# Nanobody substitutions against a folate pathway kinase

The target was 2-amino-4-hydroxy-6-hydroxymethyldihydropteridine diphosphokinase from Prevotellaceae.

Target sequence: MEKTNEHIITACVGTNVDHQSNITKAREILDSTFADCRFSRVMQTLPIGMENTNVRFANMLVVFKSTFDTEEVVSTLKHIEALCGDTRIARRRGEIVMDIDMLKYDEERFHLSDWQRHYVKALMEEMQLLQLTNV

Starting nanobody, numbered sequentially: QVQLVESGGGLVRTGGSLRLSCAASGSIFGLFRAKWYRQAPGLQREWIATIRVLGETKYASSVEGRFTGSRENEETVYLYLNNLEPEDTAVYYCEVFSLILFRTYWGQGTQVTVSS

Predicted structure:
């Protein structure tokens, strides 16, 4: 196969501020960066175990392809967070402008606790990304 | 303020080759995605190639195998046109999306004419 070094990655995207604007920015930047992006619908969620009880998150999943290894993908996603305006200062105020975490790289899973969250399970099922899905 | 300039078009015989370039005035590129389009007289603009931020390329089926897109540096994108046919005659445009500025820019186009 001519794409044997191409990997399939799933990541979760979250923001608790300016939801529509930040999700739109994330979609455009991700789609411009990685090949074959597929985005889930957006779900609004409440933070778990947080002191800040009224803050809602907007969450989605993205599936994309890349020839990068896991370290390169994670580094790229960190840069995309910053391009979206995420900062340590904002996070200290409880504002998560952009959070993008790799959940799956081919068959390898990451951020295992996130897999237990309702939105991740629901969106993975809708996108047919549960562990029965292969290239 | 920021201008994209396509160049490298011209008149070439069937079977010939050209290299188109798209360059920005100023440092808007850094992190960008580029697309190439073409428009023949009387037709709608046709997408022909995408060059993503990390160098991945994708092509329309009509040009795949004959055209190659690449980026040279943070400010220049190329489209290599090989085995040109009269049907490739069109004005070729580049479109650049800057991730830093979160904005799309278009060039004014460069004419490619392929004679029999």
């Amino acid at each position: 196969m001519e794409k044997t070094n191409e990997h399939i990655i799933t990541a979760c995207v979250g923001t608790n501020v300016d939801h529509q604007s930040n999700i739109t920015k994330a979609r455009e930047i991700l789609d411009s960066t990685f090949a074959d992006c597929r985005f889930s619908r957006v779900m609004q969620t409440l933070p778990i175990g947080m002191e800040n009880t009224n803050v809602r998150f907007a969450n989605m999943l993205v599936v994309f392809k890349s020839t990068f290894d896991t370290e390169e993908v994670v580094s790229t996603l960190k840069h995309i967070e910053a391009l979206c305006g995420d900062t340590r200062i904002a996070r200290r105020r409880g504002e998560i402008v952009m959070d993008i975490d790799m959940l799956k790289y081919d068959e390898e899973r990451f951020h295992l606790s996130d897999w237990q969250r309702h939105y991740v399970k629901a969106l993975m099922e809708e996108m047919q990304l549960l562990q029965l899905t292969n290239v | 303020q920021v201008q994209l300039v396509e160049s490298g078009g011209g008149l070439v015989r069937t079977g010939g080759s050209l290299r188109l370039s798209c360059a920005a005035s100023g440092s808007i590129f850094g992190l960008f995605r580029a697309k190439w389009y073409r428009q023949a007289p009387g037709l709608q603009r046709e997408w022909i190639a995408t060059i993503r931020v990390l160098g991945e390329t994708k092509y329309a089926s009509s040009v795949e195998g004959r055209f190659t897109g690449s980026r040279e540096n943070e400010e220049t994108v190329y489209l290599y046109l090989n085995n040109l046919e009269p049907e490739d005659t069109a004005v070729y445009y580049c479109e650049v999306f800057s991730l830093i500025l979160f904005r799309t820019y278009w060039g004014q186009g460069t004419q490619v004419t392929v004679s029999s």

All structures and binding effects described here were computed, and none was measured.

## CDR2 and its neighbours

The first candidate, R52Y in CDR2, came out far ahead in the prediction and became the current lead. Arg52 had hydrogen-bonded to the backbone of target Asp31 and Phe34. Tyr52 gave up those bonds but lay against target Ser32 through Ala35, where a helix runs into a loop, while binder Glu56 gained hydrogen bonds to target Thr67. A flat ring probably suited this surface better than a flexible, charged chain.

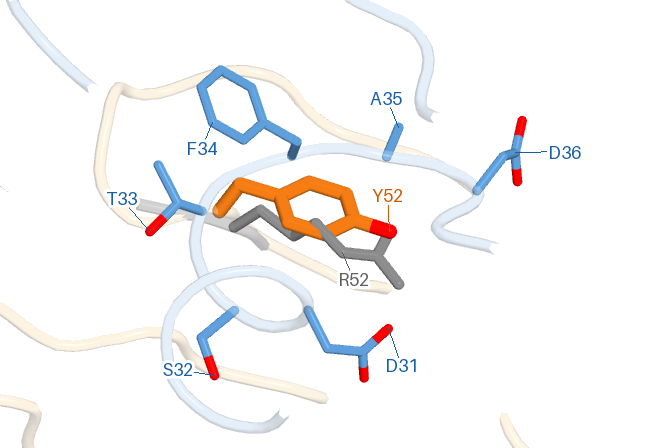
R52Y beside target Asp31 through Asp36, with the old side chain gray, the new one orange and target residues blue. Here and below, any dashes link polar atoms that lie close in one sampled model; the description keeps to bonds found in a majority of the models.

Predicted binding was much weaker with L54V/K58L/F102W, and no reliable pose emerged. In the lead, Leu54 touched target Thr33, Phe68 and Thr76, Lys58 formed a salt bridge with target Asp36, and CDR3's Phe102 rested on the target helix. Leucine could not supply that salt bridge, but any of the substitutions might have been responsible.

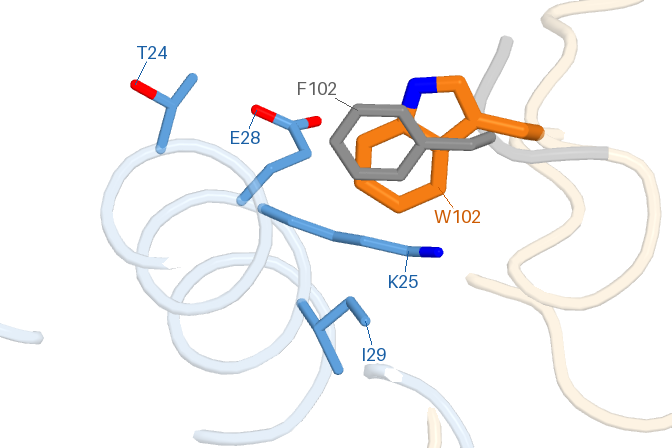
F102W near target Thr24, Lys25, Glu28 and Ile29.

R33Q/K58G was predicted to diminish binding sharply, again without a dependable pose. It removed positive charges from Arg33 in CDR1, which hydrogen-bonded to target Ser32, and from Lys58, the partner of target Asp36. Those charges may have mattered on a surface bearing several acidic residues.

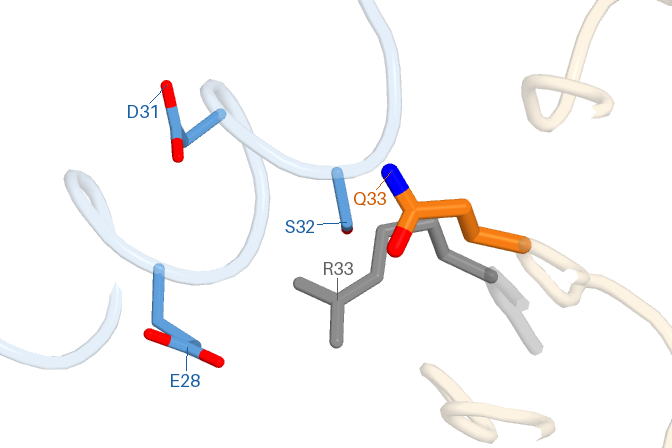
R33Q near target Glu28, Asp31 and Ser32.

L31S/L54I/L99V was expected to enhance affinity and became the current lead. Ser31 in CDR1 lost leucine's contact with target Leu83, but Val99 in CDR3 reached that residue while keeping target Ile29. Ile54 exchanged target Thr76 for Phe34 and retained Thr33 and Phe68. The β-branched side chains may have fitted these hydrophobic patches better, although no substitution was tested alone.

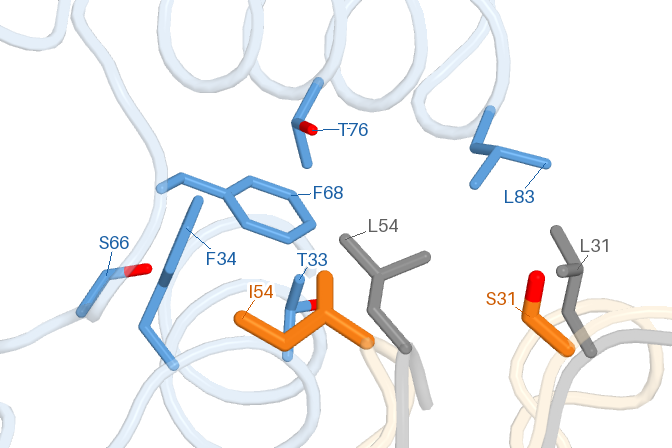
L54I and L31S with target Thr33, Phe34, Ser66, Phe68, Thr76 and Leu83.

## Position 52 and the target's helix end

Y52E/V53Q/V99N fell far behind in the prediction and could not be placed with confidence. Polar groups replaced the Tyr52 ring, Val53 against target Ser32 and Thr33, and Val99 against target Ile29 and Leu83. Losing so much nonpolar surface at once was a plausible cause.

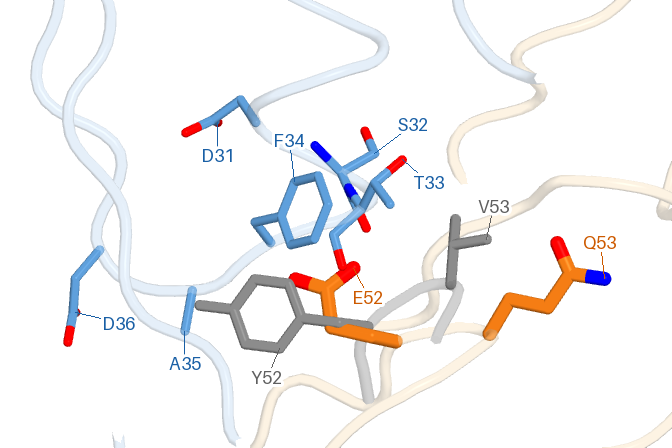
Y52E and V53Q, overlaid on the earlier design's pose, near target Asp31 through Asp36.

With Y52R/E56Q/K58S, predicted binding was far weaker and the pose uncertain. The candidate removed the ring, altered the glutamate that hydrogen-bonded to target Ser66 and Thr67, and dropped the lysine then paired with target Glu6 and Asp36. These effects could not be separated.

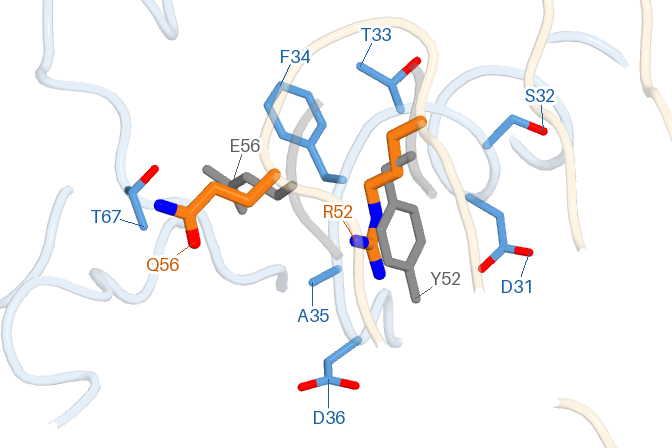
Y52R and E56Q with target Asp31 through Asp36 and Thr67.

Y52E/V53T/F97M was expected to reduce affinity greatly and yielded no credible pose. Threonine kept valine's shape but added polarity, while methionine replaced a CDR3 ring resting on target Glu28 and Ser32. Glu52 may also have been repelled by nearby target Asp31 and Asp36.

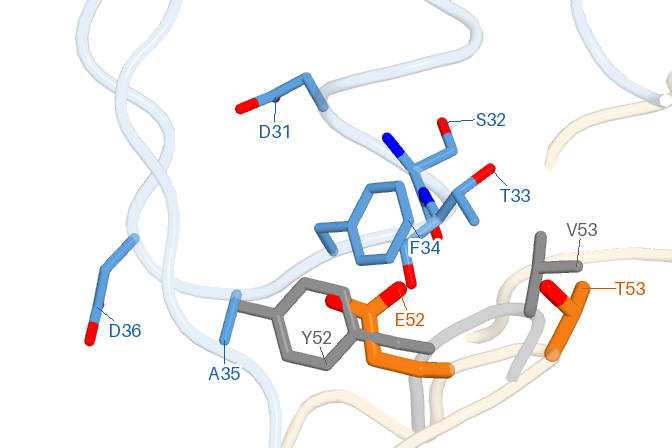
Y52E and V53T, superimposed on the earlier design's pose, beside target Asp31 through Asp36.

Y52R alone came out far behind in the prediction. Arginine had supported a pose in the starting design, but gave no trustworthy one in this background. The reversal suggested that the lead relied on tyrosine's packing against target Thr33, Phe34 and Ala35.

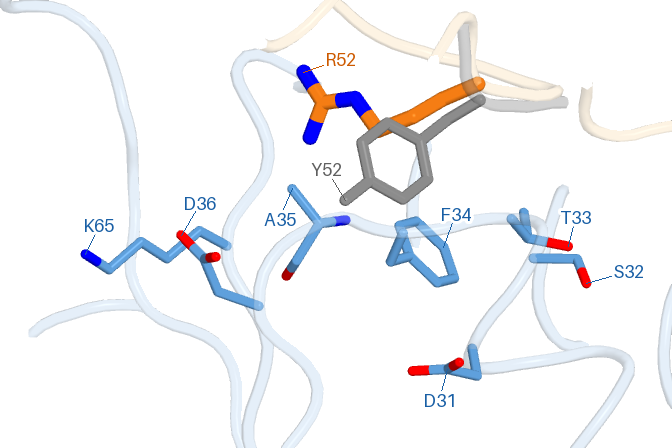
Y52R, laid onto the earlier design's pose, with target Asp31 through Asp36 and Lys65.

## CDR2 and the target's loops

E56Q/R103Q was predicted to boost binding and became the current lead. Gln56 gave up glutamate's hydrogen bonds to target Ser66 and Thr67, stayed against Thr67 and formed a hydrogen bond with target Glu6. An amide can donate to a carboxylate that glutamate would repel, which may explain the gain. Position 103 in CDR3 made no lasting contact before or after, but its contribution could not be excluded.

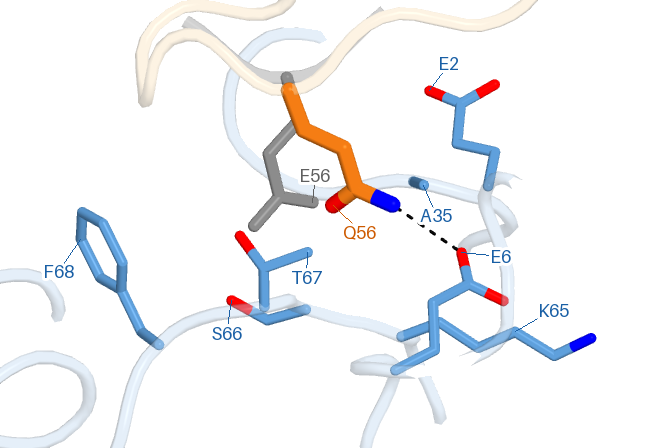
E56Q among target Glu2, Glu6, Ala35, Lys65, Ser66, Thr67 and Phe68.

Y52T made predicted binding much weaker. Thr52 hydrogen-bonded to the backbone of target Thr33 but lost the ring's packing across Thr33 through Ala35. Binder Gln56 shifted its contacts, and Lys58 lost its salt bridge to target Glu6. A small polar residue apparently could not replace the broad aromatic surface.

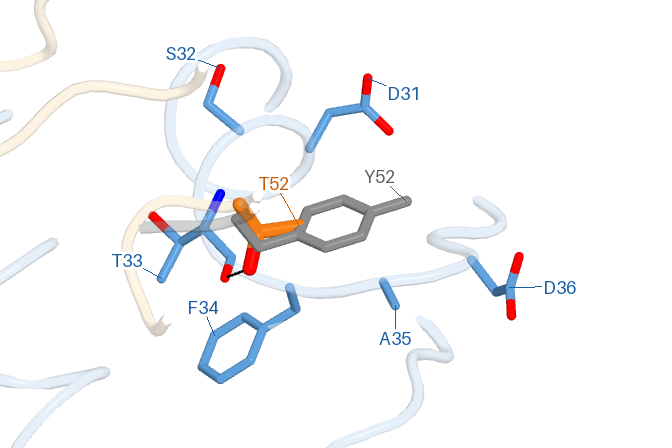
Y52T beside target Asp31 through Asp36.

V53Q came out behind in the prediction. Gln53 kept valine's backbone hydrogen bond to target Ser32 and its packing on Ser32 and Thr33, and added hydrogen bonds to both. The contacts therefore did not explain the loss, though immobilizing and desolvating glutamine may have cost more than those bonds returned.

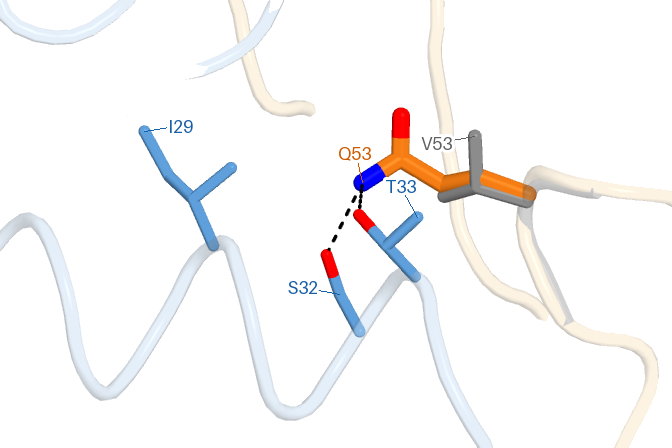
V53Q near target Ile29, Ser32 and Thr33.

## The helix face and surrounding positions

R33Y/F97R was predicted to diminish binding severely, leaving no convincing pose. Arg33 and Phe97 had both touched target Ser32, and Phe97 also covered target Glu28. Exchanging the places of charge and ring seemingly did not preserve the fit, even with Glu28 available as a partner for arginine.

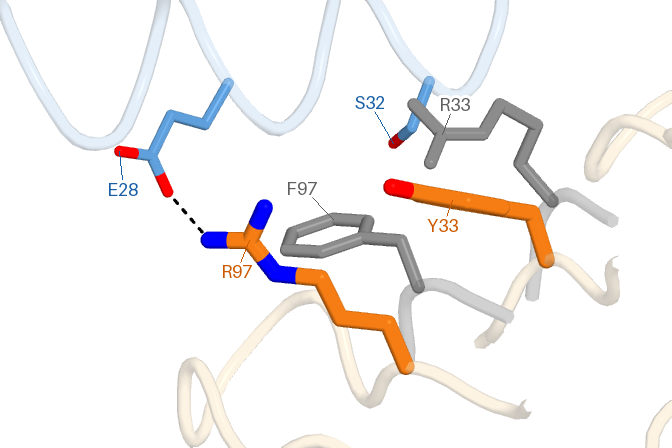
R33Y and F97R with target Glu28 and Ser32.

T57S left predicted binding essentially unchanged, and the lead was retained. Neither residue at this CDR2 position contacted the target consistently, so removing a methyl group probably mattered little, although binder Phe97 lost contact with target Glu28.

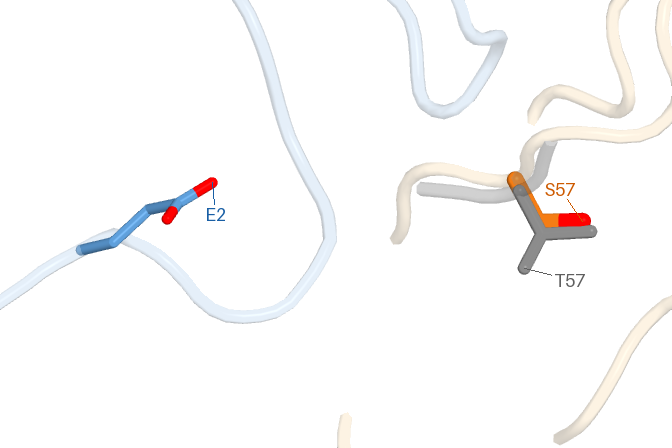
T57S with target Glu2.

F97W/F102W was expected to reduce affinity substantially. Trp97 kept target Glu28 and Ser32 and added Ile29, while Trp102 retained target Lys25, Glu28 and Ile29. The contacts offered no explanation, but the larger rings may have fitted awkwardly together on the helix.

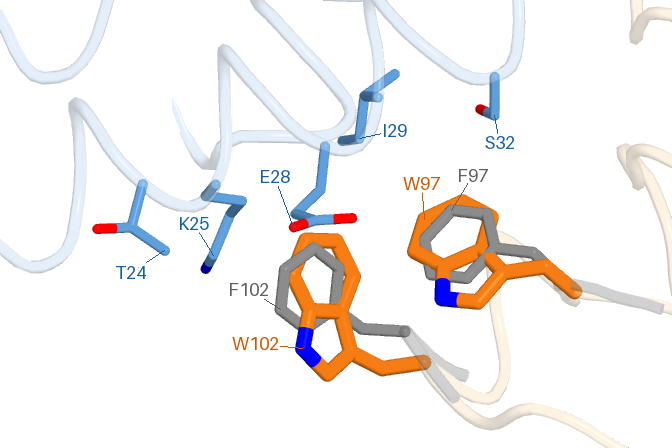
F102W and F97W against target Thr24, Lys25, Glu28, Ile29 and Ser32.

Predicted binding was far weaker for I54A/F97Y/F102N. Ala54 still touched target Phe34 and Phe68 and gained a backbone hydrogen bond with target Thr33. However, Tyr97 lost target Glu28, and Asn102 merely grazed it, abandoning target Lys25 and Ile29. Reduced coverage of the helix was a likely contributor.

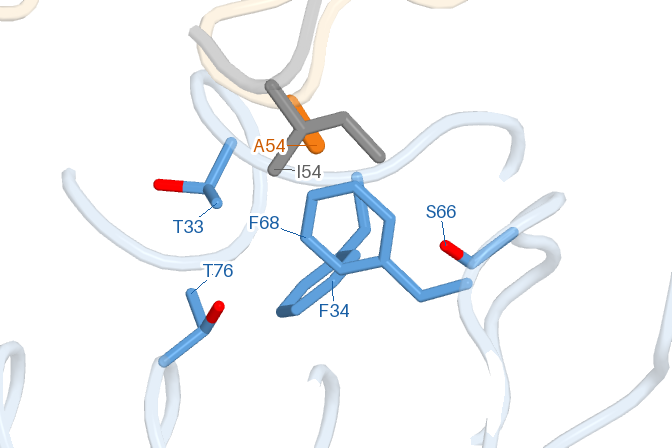
I54A with target Thr33, Phe34, Ser66, Phe68 and Thr76.

Y52F/F97V finished far behind in the prediction. Phe52 preserved tyrosine's contacts, whereas Val97 lost target Glu28 and hardly reached Ser32. Binder Phe102 also lost Glu28. This pointed toward position 97, without ruling out a role for the tyrosine hydroxyl.

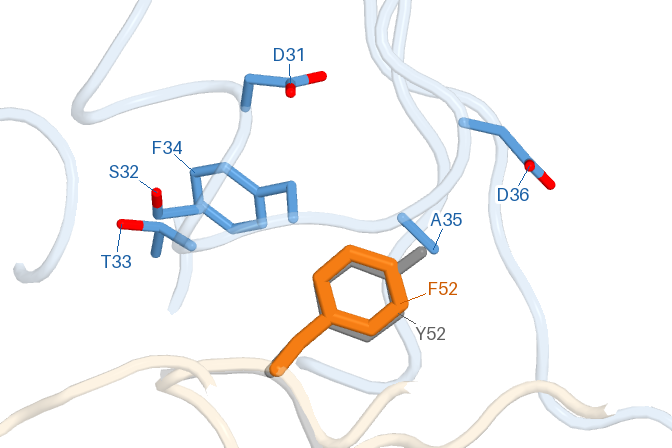
Y52F beside target Asp31 through Asp36.

F97Q alone was predicted to diminish binding greatly. Gln97 only brushed target Glu28 and Ser32, and Phe102 again lost Glu28, although binder Arg33 gained a salt bridge with target Asp31. The Phe97 ring probably both covered the helix and supported the neighbouring ring.

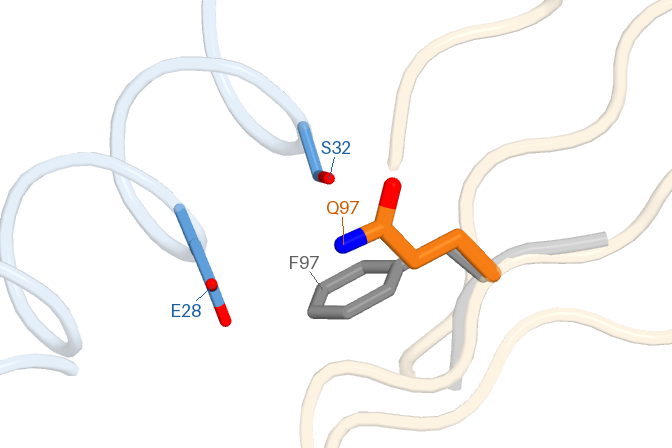
F97Q near target Glu28 and Ser32.

## The whole interface

The best design carried L31S/R52Y/L54I/E56Q/L99V/R103Q. It had a confidently modelled interface and came out far ahead of the start in the prediction.

Final nanobody: QVQLVESGGGLVRTGGSLRLSCAASGSIFGSFRAKWYRQAPGLQREWIATIYVIGQTKYASSVEGRFTGSRENEETVYLYLNNLEPEDTAVYYCEVFSVILFQTYWGQGTQVTVSS

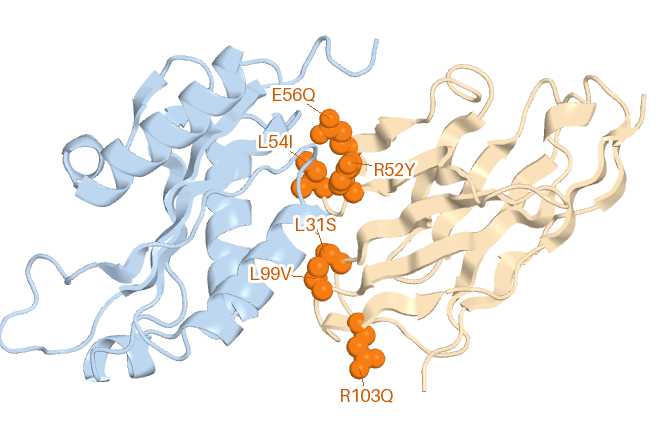
The final complex, with the target pale blue, the binder pale orange and side chains that differ from the start as orange spheres.

The predictions favored broad packing along the target's helix and adjoining loop. The clearest preferences were binder Tyr52 over target Thr33 through Ala35, Phe97 over target Glu28 and Ser32, and a compact Val53 with a backbone hydrogen bond to target Ser32.

Evidence from combined substitutions also favored Phe102 against target Lys25, Glu28 and Ile29, and branched hydrophobic residues at 54, facing target Phe34 and Phe68, and at 99, facing target Ile29 and Leu83. The preferred polar contacts, likewise never tested alone, were Arg33 beside target Ser32, a neutral Gln56 near target Glu6, and a positive Lys58 between target Glu6 and Asp36.

The predictions argued against replacing the rings at 52 or 97 with polar or charged side chains, enlarging both CDR3 phenylalanines to tryptophan, or trading compact nonpolar packing for extra hydrogen bonds.